Q: The target is a BppU N-terminal domain-containing protein from a marine sediment metagenome: MTQVIFNKNDNLLEVVGLKNVVTDTFINTATVTATLVDSKDVNVVGESWPITLSYVAASDGLYQAILKDTMTLVSGGLYTAKIDADDGPNKRAHWEFPVRAETRLGS

The starting binder is a nanobody, numbered sequentially: QVQLVESGGGLVQAGGSLRLSCAASGSSFYFSVMGWYRQAPGKQRELVAAIDVFGFTKYADSVKGRFTLSRDNAKNTVYLQMNSLKPEDTAVYYCNVDAGRDYWGQGTQVTVSS

Modelled complex:
Amino acid sequence: MTQVIFNKNDNLLEVVGLKNVVTDTFINTATVTATLVDSKDVNVVGESWPITLSYVAASDGLYQAILKDTMTLVSGGLYTAKIDADDGPNKRAHWEFPVRAETRLGS
Amino acid sequence: QVQLVESGGGLVQAGGSLRLSCAASGSSFYFSVMGWYRQAPGKQRELVAAIDVFGFTKYADSVKGRFTLSRDNAKNTVYLQMNSLKPEDTAVYYCNVDAGRDYWGQGTQVTVSS
Repeated sequence: MTQVIFNKNDNLLEVVGLKNVVTDTFINTATVTATLVDSKDVNVVGESWPITLSYVAASDGLYQAILKDTMTLVSGGLYTAKIDADDGPNKRAHWEFPVRAETRLGS
Repeated sequence: QVQLVESGGGLVQAGGSLRLSCAASGSSFYFSVMGWYRQAPGKQRELVAAIDVFGFTKYADSVKGRFTLSRDNAKNTVYLQMNSLKPEDTAVYYCNVDAGRDYWGQGTQVTVSS
């Protein structure tokens, strides 16, 4: 269940396949943002939160951002990525997932 | 890539209730639409219920008013509350994730005795 990110590296954060279940169509117009917090729900140092995941042109509901290598992460530390999507009235969602920081061998 | 863990199936008498759970996990963040399909012996697999990340739902006509699908985005888990069960609800229930491609669980048997 836990996604891994690498300390002192840029890491890709993405939302893939954002879709409206009623119309069965991809949502290419949402505002998608993210915040990374530690185990005490405190924002990770080294970035201005929230960051925006940009819609990838000509994609099917794909949104991406870079978690910058300037963030202060503790190797083996547990964090939470908090994601918000907003596509207008009654189309707002919040979800969260755990993230574990690791250090790459040889980096 | 995506792993689906289903639970909550079993044997129940007509008029009873069951709650199915499906937790999705993987190395990518592909959890846009989640839901349930079912397949009875000798029949084609059919949609039961689906929910998007915003909480909008779609139900098969045969289950509207009796089944409720909900989603816990923090746990990436969907719950199918099945009330007023009928023998015709007997089937293998499959969790589904639509994340640009379909991912399927192994299925959980639901048996409703009269």

A: The structures and binding effects described here may be plausible, but they are predicted, not measured.

Q: What does the first trial, V to L at position 53 and K to F at position 58 of the binder, do?

A: Predicted affinity is much lower. In CDR2, V53 rests against target A93 and W95, while K58 grazes target V21. The variant has no reliable placement, so neither swap can be singled out. The starting design remains the template, the running best on which each trial builds.

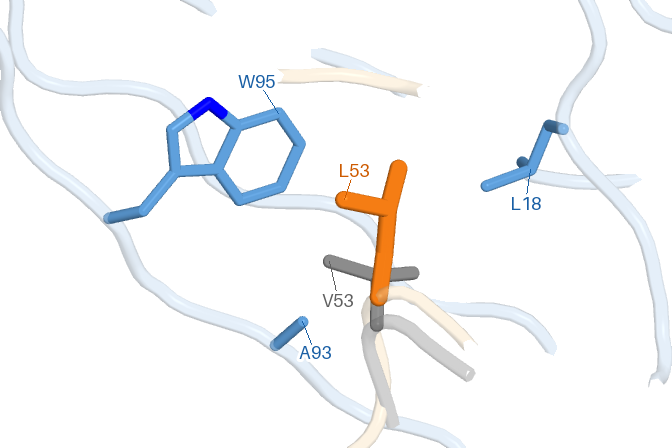
V to L at position 53 near target L18, A93 and W95, with the old side chain gray, the new orange and the target blue. The close-ups each come from a single predicted structure, whose polar contacts are dashed; only those that persist from model to model count as bonds in the text.

Q: And Y to L at position 30?

A: Predicted affinity is about unchanged, so the template stays. This CDR1 residue trades glancing contact with target E14 and V16 for packing against V15 and W95, without evident benefit.

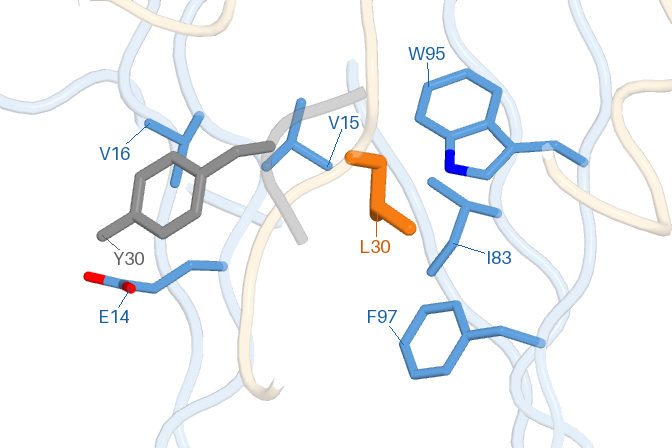
Y to L at position 30, near target E14, V15, V16 and W95.

Q: What about F to M at position 29, A to W at position 50 and F to W at position 56?

A: The modelled interaction gets much weaker. In the template, F29 of CDR1 meets target L13, E14 and F97, while in CDR2, A50 skims target V21 and F56 meets target N90. Two tryptophans may be too bulky, but their placement is uncertain.

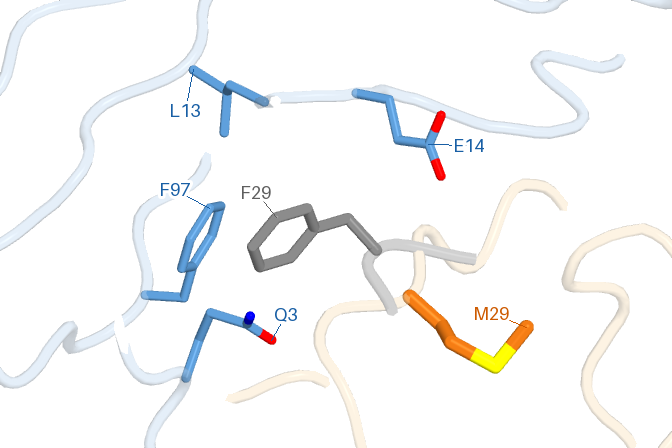
F to M at position 29, overlaid on the template's pose near target L13, E14 and F97.

Q: D to N at position 52, with F to W at position 54?

A: This pair is predicted to destabilize the complex greatly. In CDR2, D52 hydrogen-bonds to the backbone of target V21, and F54 nestles among target I27, A85, K91, R92 and A93. Losing the charge or enlarging the ring could spoil that fit, though no dependable structure shows how.

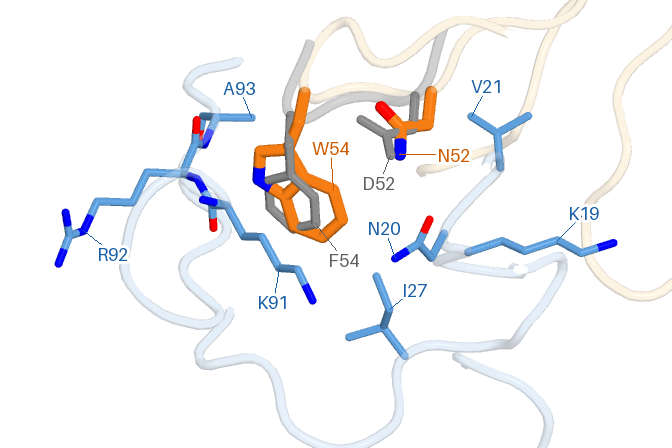
D to N at position 52 and F to W at position 54, near target V21, I27 and R92.

Q: How does F to Q at position 29 fare?

A: Predicted affinity is higher, and Q29 enters the template. It keeps contact with target E14 but leaves L13 and F97, while binder S25 gains a hydrogen bond to the backbone of target M1. A flexible, polar side chain may sit more comfortably beside the charged E14.

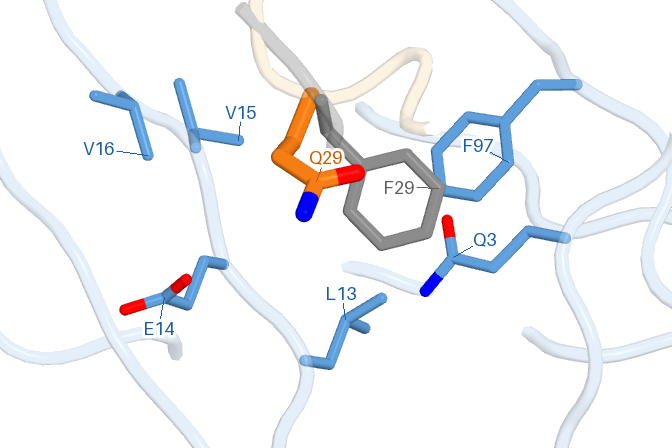
F to Q at position 29, near target L13, E14 and F97.

Q: And F to N at position 56?

A: The modelled interaction is about as strong, and the template keeps F56. Both side chains only brush the target around V21 and V22, suggesting that the ring contributes little.

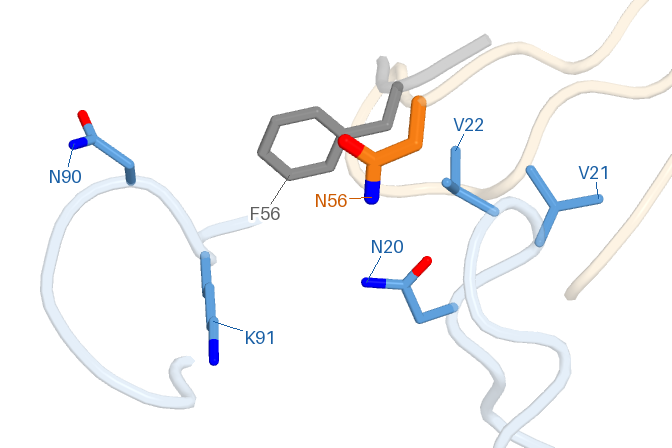
F to N at position 56, near target V21, V22 and N90.

Q: What of A to I at position 50, V to I at position 53 and F to L at position 54?

A: Predicted affinity is far lower, with no trustworthy binding geometry. Leucine may not replace the ring of F54 against target I27 and K91 to A93, but either neighboring swap could also be responsible.

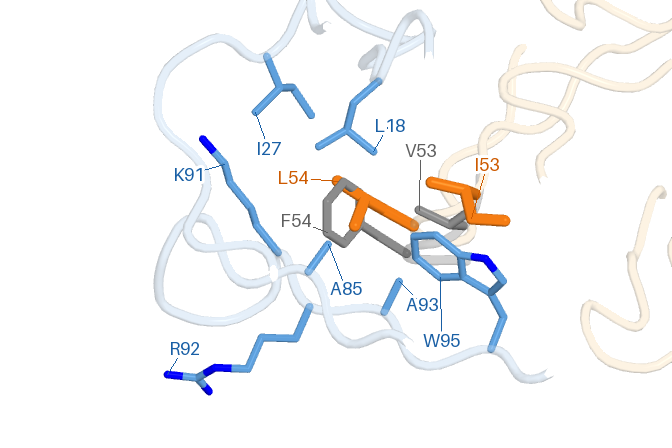
V to I at position 53 and F to L at position 54, near target I27, A93 and W95.

Q: A to M at position 50, V to F at position 53 and K to I at position 58?

A: These are predicted to destabilize the complex severely. Binder F53 adds target L18 and A85 to the valine's contacts, I58 moves closer to target V21, and M50 still only grazes it. Binder S25 loses its hydrogen bond, but CDR1 gains others, so the contacts do not explain the drop.

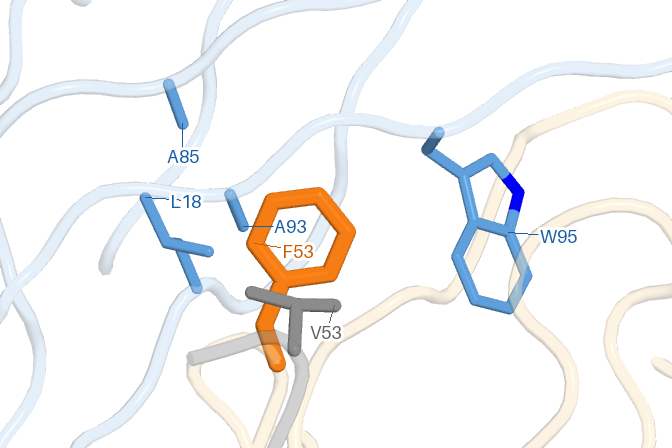
V to F at position 53, near target L18, A85, A93 and W95.

Q: What happens with Q to F at position 29, S to G at position 32 and F to L at position 56?

A: The modelled interaction gets weaker. Binder F29 regains target L13 and F97, and L56 meets target V22. Where S32 bonds to the backbone of target G17 and K19, glycine bonds only to G17. Undoing the favorable Q29 swap may contribute, but is not isolated here.

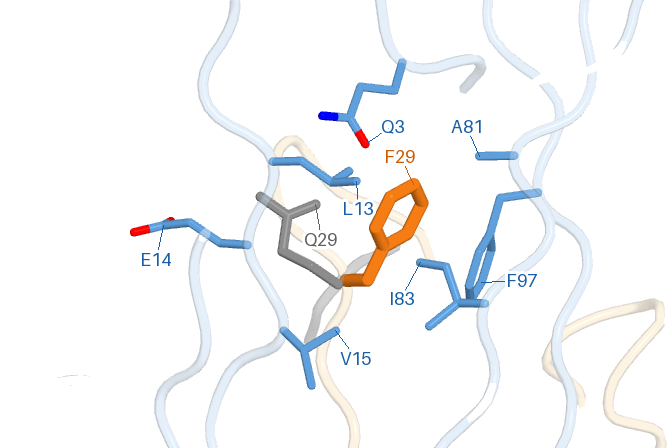
Q to F at position 29, near target Q3, L13, I83 and F97.

Q: V to D at position 33, A to L at position 50 and F to V at position 54?

A: Predicted affinity is much lower, and the variant cannot be placed reliably. Binder V33 lies against target K19 and V21, so aspartate might bury a charge there. Valine would probably also underfill the space F54 occupies.

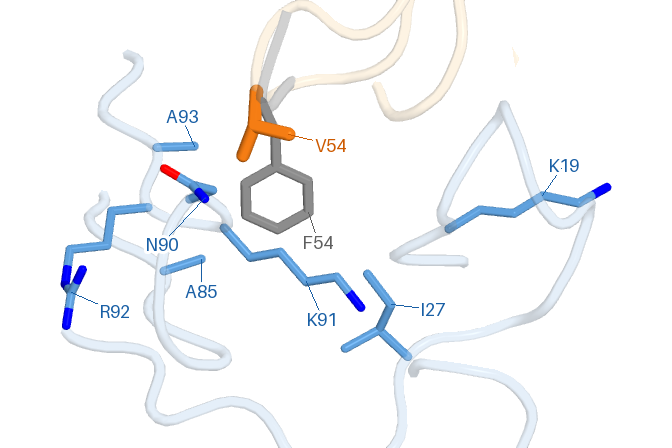
F to V at position 54, overlaid on the template's pose near target I27, K91 and A93.

Q: How about S to L at position 27, Y to H at position 30 and S to T at position 32?

A: These CDR1 swaps are predicted to destabilize the complex. Binder L27 stays peripheral and H30 settles against target V16, but T32 loses the serine's bonds to target G17 and K19. No single cause can be assigned.

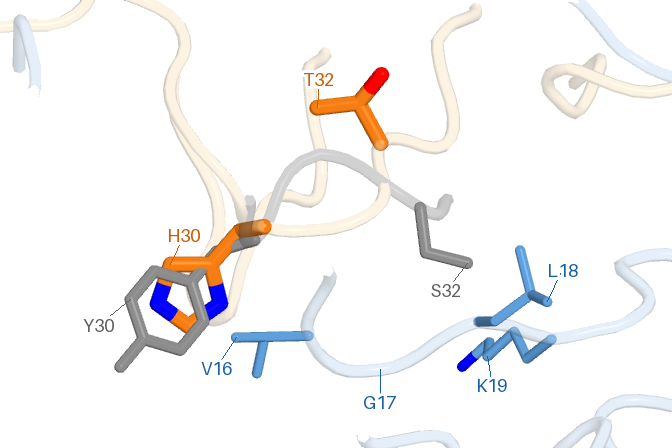
Y to H at position 30 and S to T at position 32, near target V16, G17 and K19.

Q: And G to I at position 26 with D to Y at position 52?

A: The modelled interaction gets far weaker, leaving no credible arrangement. Binder G26 and D52 hydrogen-bond to the target backbone at M1 and V21, respectively, and bulky replacements could disrupt either bond.

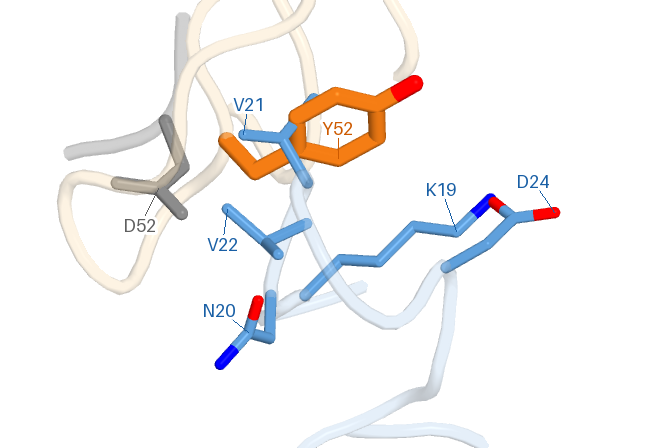
D to Y at position 52, overlaid on the template's pose near target N20, V21 and V22.

Q: F to M at position 31, V to I at position 33 and D to N at position 102?

A: Together they are predicted to stabilize the complex, and all join the template. Binder M31 reaches target W95, whereas F31 has no lasting contact. I33 keeps the valine's partners, target K19 and V21, and position 102 in CDR3 stays off the interface. Flexible methionine against an aromatic ring may help, but the credit cannot be divided.

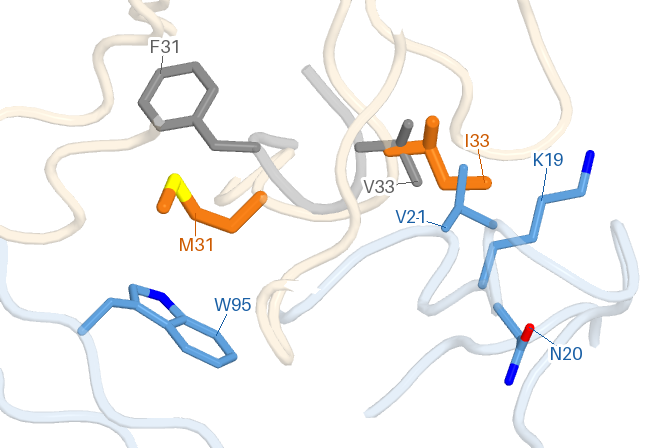
F to M at position 31 and V to I at position 33, near target K19, V21 and W95.

Q: What about S to M at position 32, A to I at position 50 and F to Y at position 54?

A: Predicted affinity is far lower, and the new contacts are uncertain. Methionine may crowd target G17 and K19, where S32 sits, while tyrosine would bring a hydroxyl toward the nonpolar target I27 and A85. The swap at position 50 could matter too.

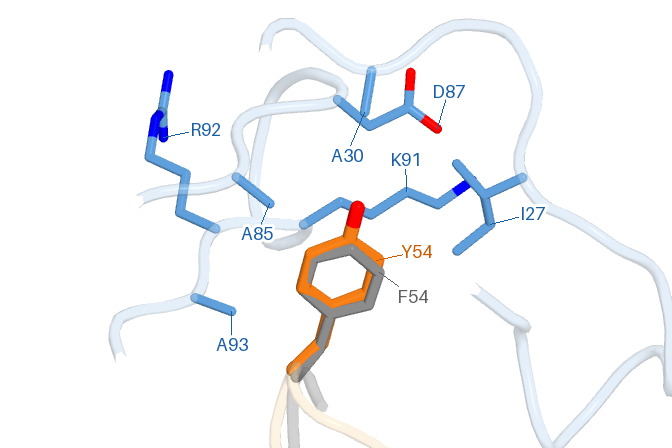
F to Y at position 54, near target I27, A85 and D87.

Q: S to N at position 27, S to I at position 28 and A to P at position 50?

A: The modelled interaction gets much weaker. Binder I28 gains target F97 and P50 presses against target V21, but N27 makes no lasting contact, and binder D98 loses its salt bridge to target K19. Proline may distort the base of CDR2.

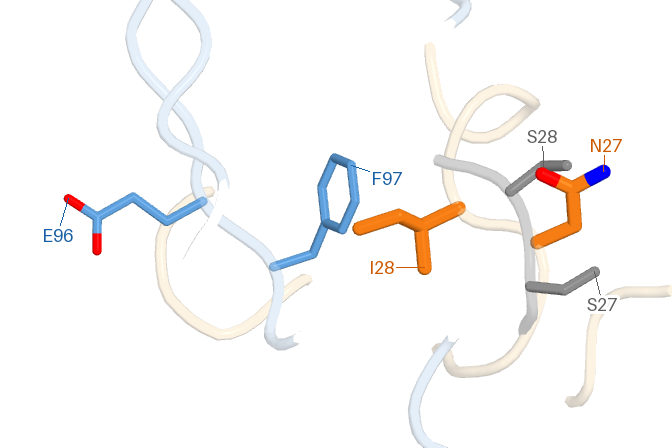
S to N at position 27 and S to I at position 28, near target E96 and F97, with the template overlaid on the new pose.

Q: And A to I at position 50 alone?

A: It is predicted to destabilize the complex greatly. Isoleucine contacts target V21 more closely than alanine does, while binder A99 loses target G17, so the added bulk may shift the binder. This could help explain the earlier trials that replace A50, and it weakens the case against their other swaps.

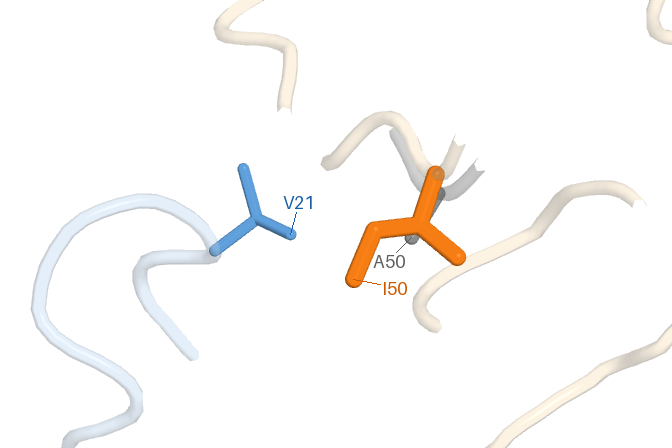
A to I at position 50, beside target V21.

Q: What do S to G at position 28 and S to G at position 32 do?

A: Predicted affinity is higher, and the template takes both. Position 28 has no lasting contact either way. G32 gives up the serine's bonds to target G17 and K19, while binder M31 gains a backbone-to-backbone hydrogen bond with target V16. Glycine may let CDR1 settle along that strand, although G32 also appears in an unfavorable combination, so context probably matters.

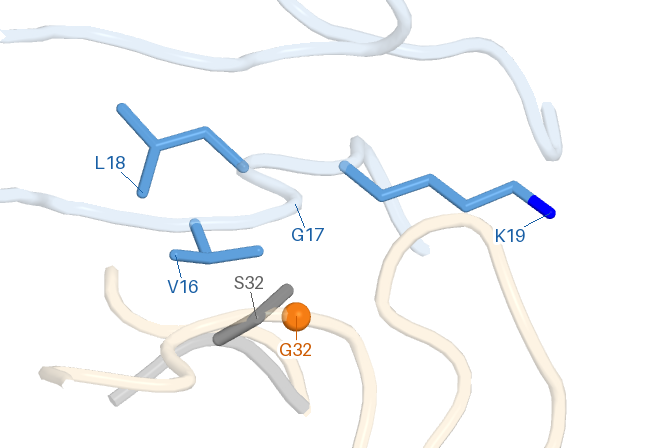
S to G at position 32, near target V16, G17 and K19.

Q: And D to I at position 52?

A: The modelled interaction gets much weaker, with no reliable placement. Isoleucine's side chain cannot hydrogen-bond to the backbone of target V21. Since the variants with asparagine or tyrosine here also fare poorly, aspartate itself seems to matter.

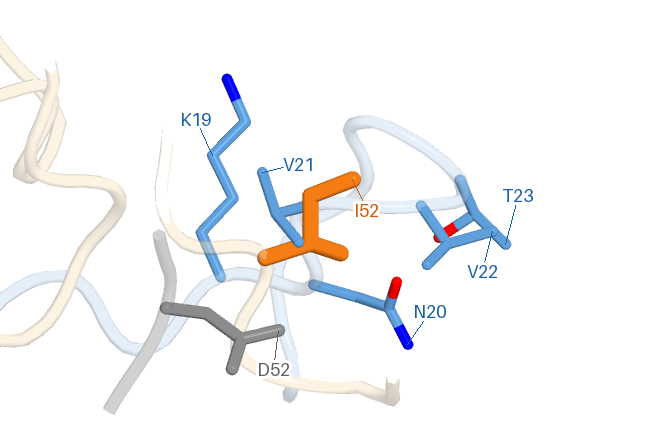
D to I at position 52, overlaid on the template's pose near target N20, V21 and V22.

Q: Which design is best overall?

A: The current template, whose predicted affinity is far higher than the starting design's: QVQLVESGGGLVQAGGSLRLSCAASGSGQYMGIMGWYRQAPGKQRELVAAIDVFGFTKYADSVKGRFTLSRDNAKNTVYLQMNSLKPEDTAVYYCNVDAGRNYWGQGTQVTVSS

It carries G28, Q29, M31, G32, I33 and N102. In its confidently modelled interface, Q29 and M31 both pair with the backbone of target V16. Q29 also hydrogen-bonds to target W95 and lies against V15 and F97.

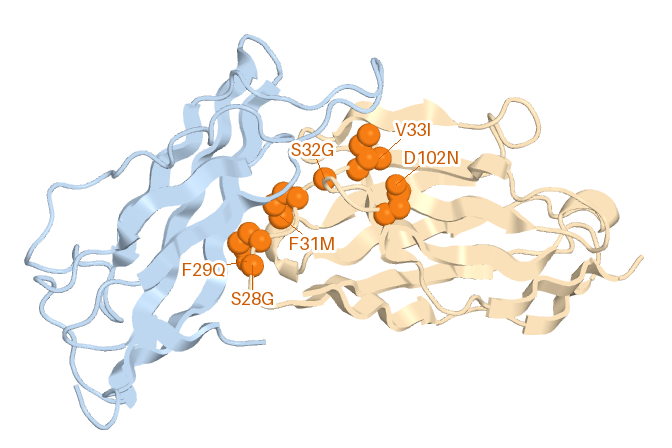
The final complex, with the target pale blue, the binder pale orange and changed side chains as orange spheres.

Q: What does this target want from a binder?

A: The predictions favor a CDR1 that follows the target strand at V15 and V16, with glutamine at 29 and, as supported in combination, methionine at 31 and glycines at 28 and 32. Facing the target loop from K19 to V21, they favor a branched nonpolar residue at 33, aspartate at 52 and a retained salt bridge from binder D98. Binder V53 covers target W95 and F54 fills the patch around target I27 and A93, though neither is swapped alone. Positions 30 and 56 appear more tolerant. The predictions argue against enlarging A50, replacing D52 or adding bulk merely to gain contacts.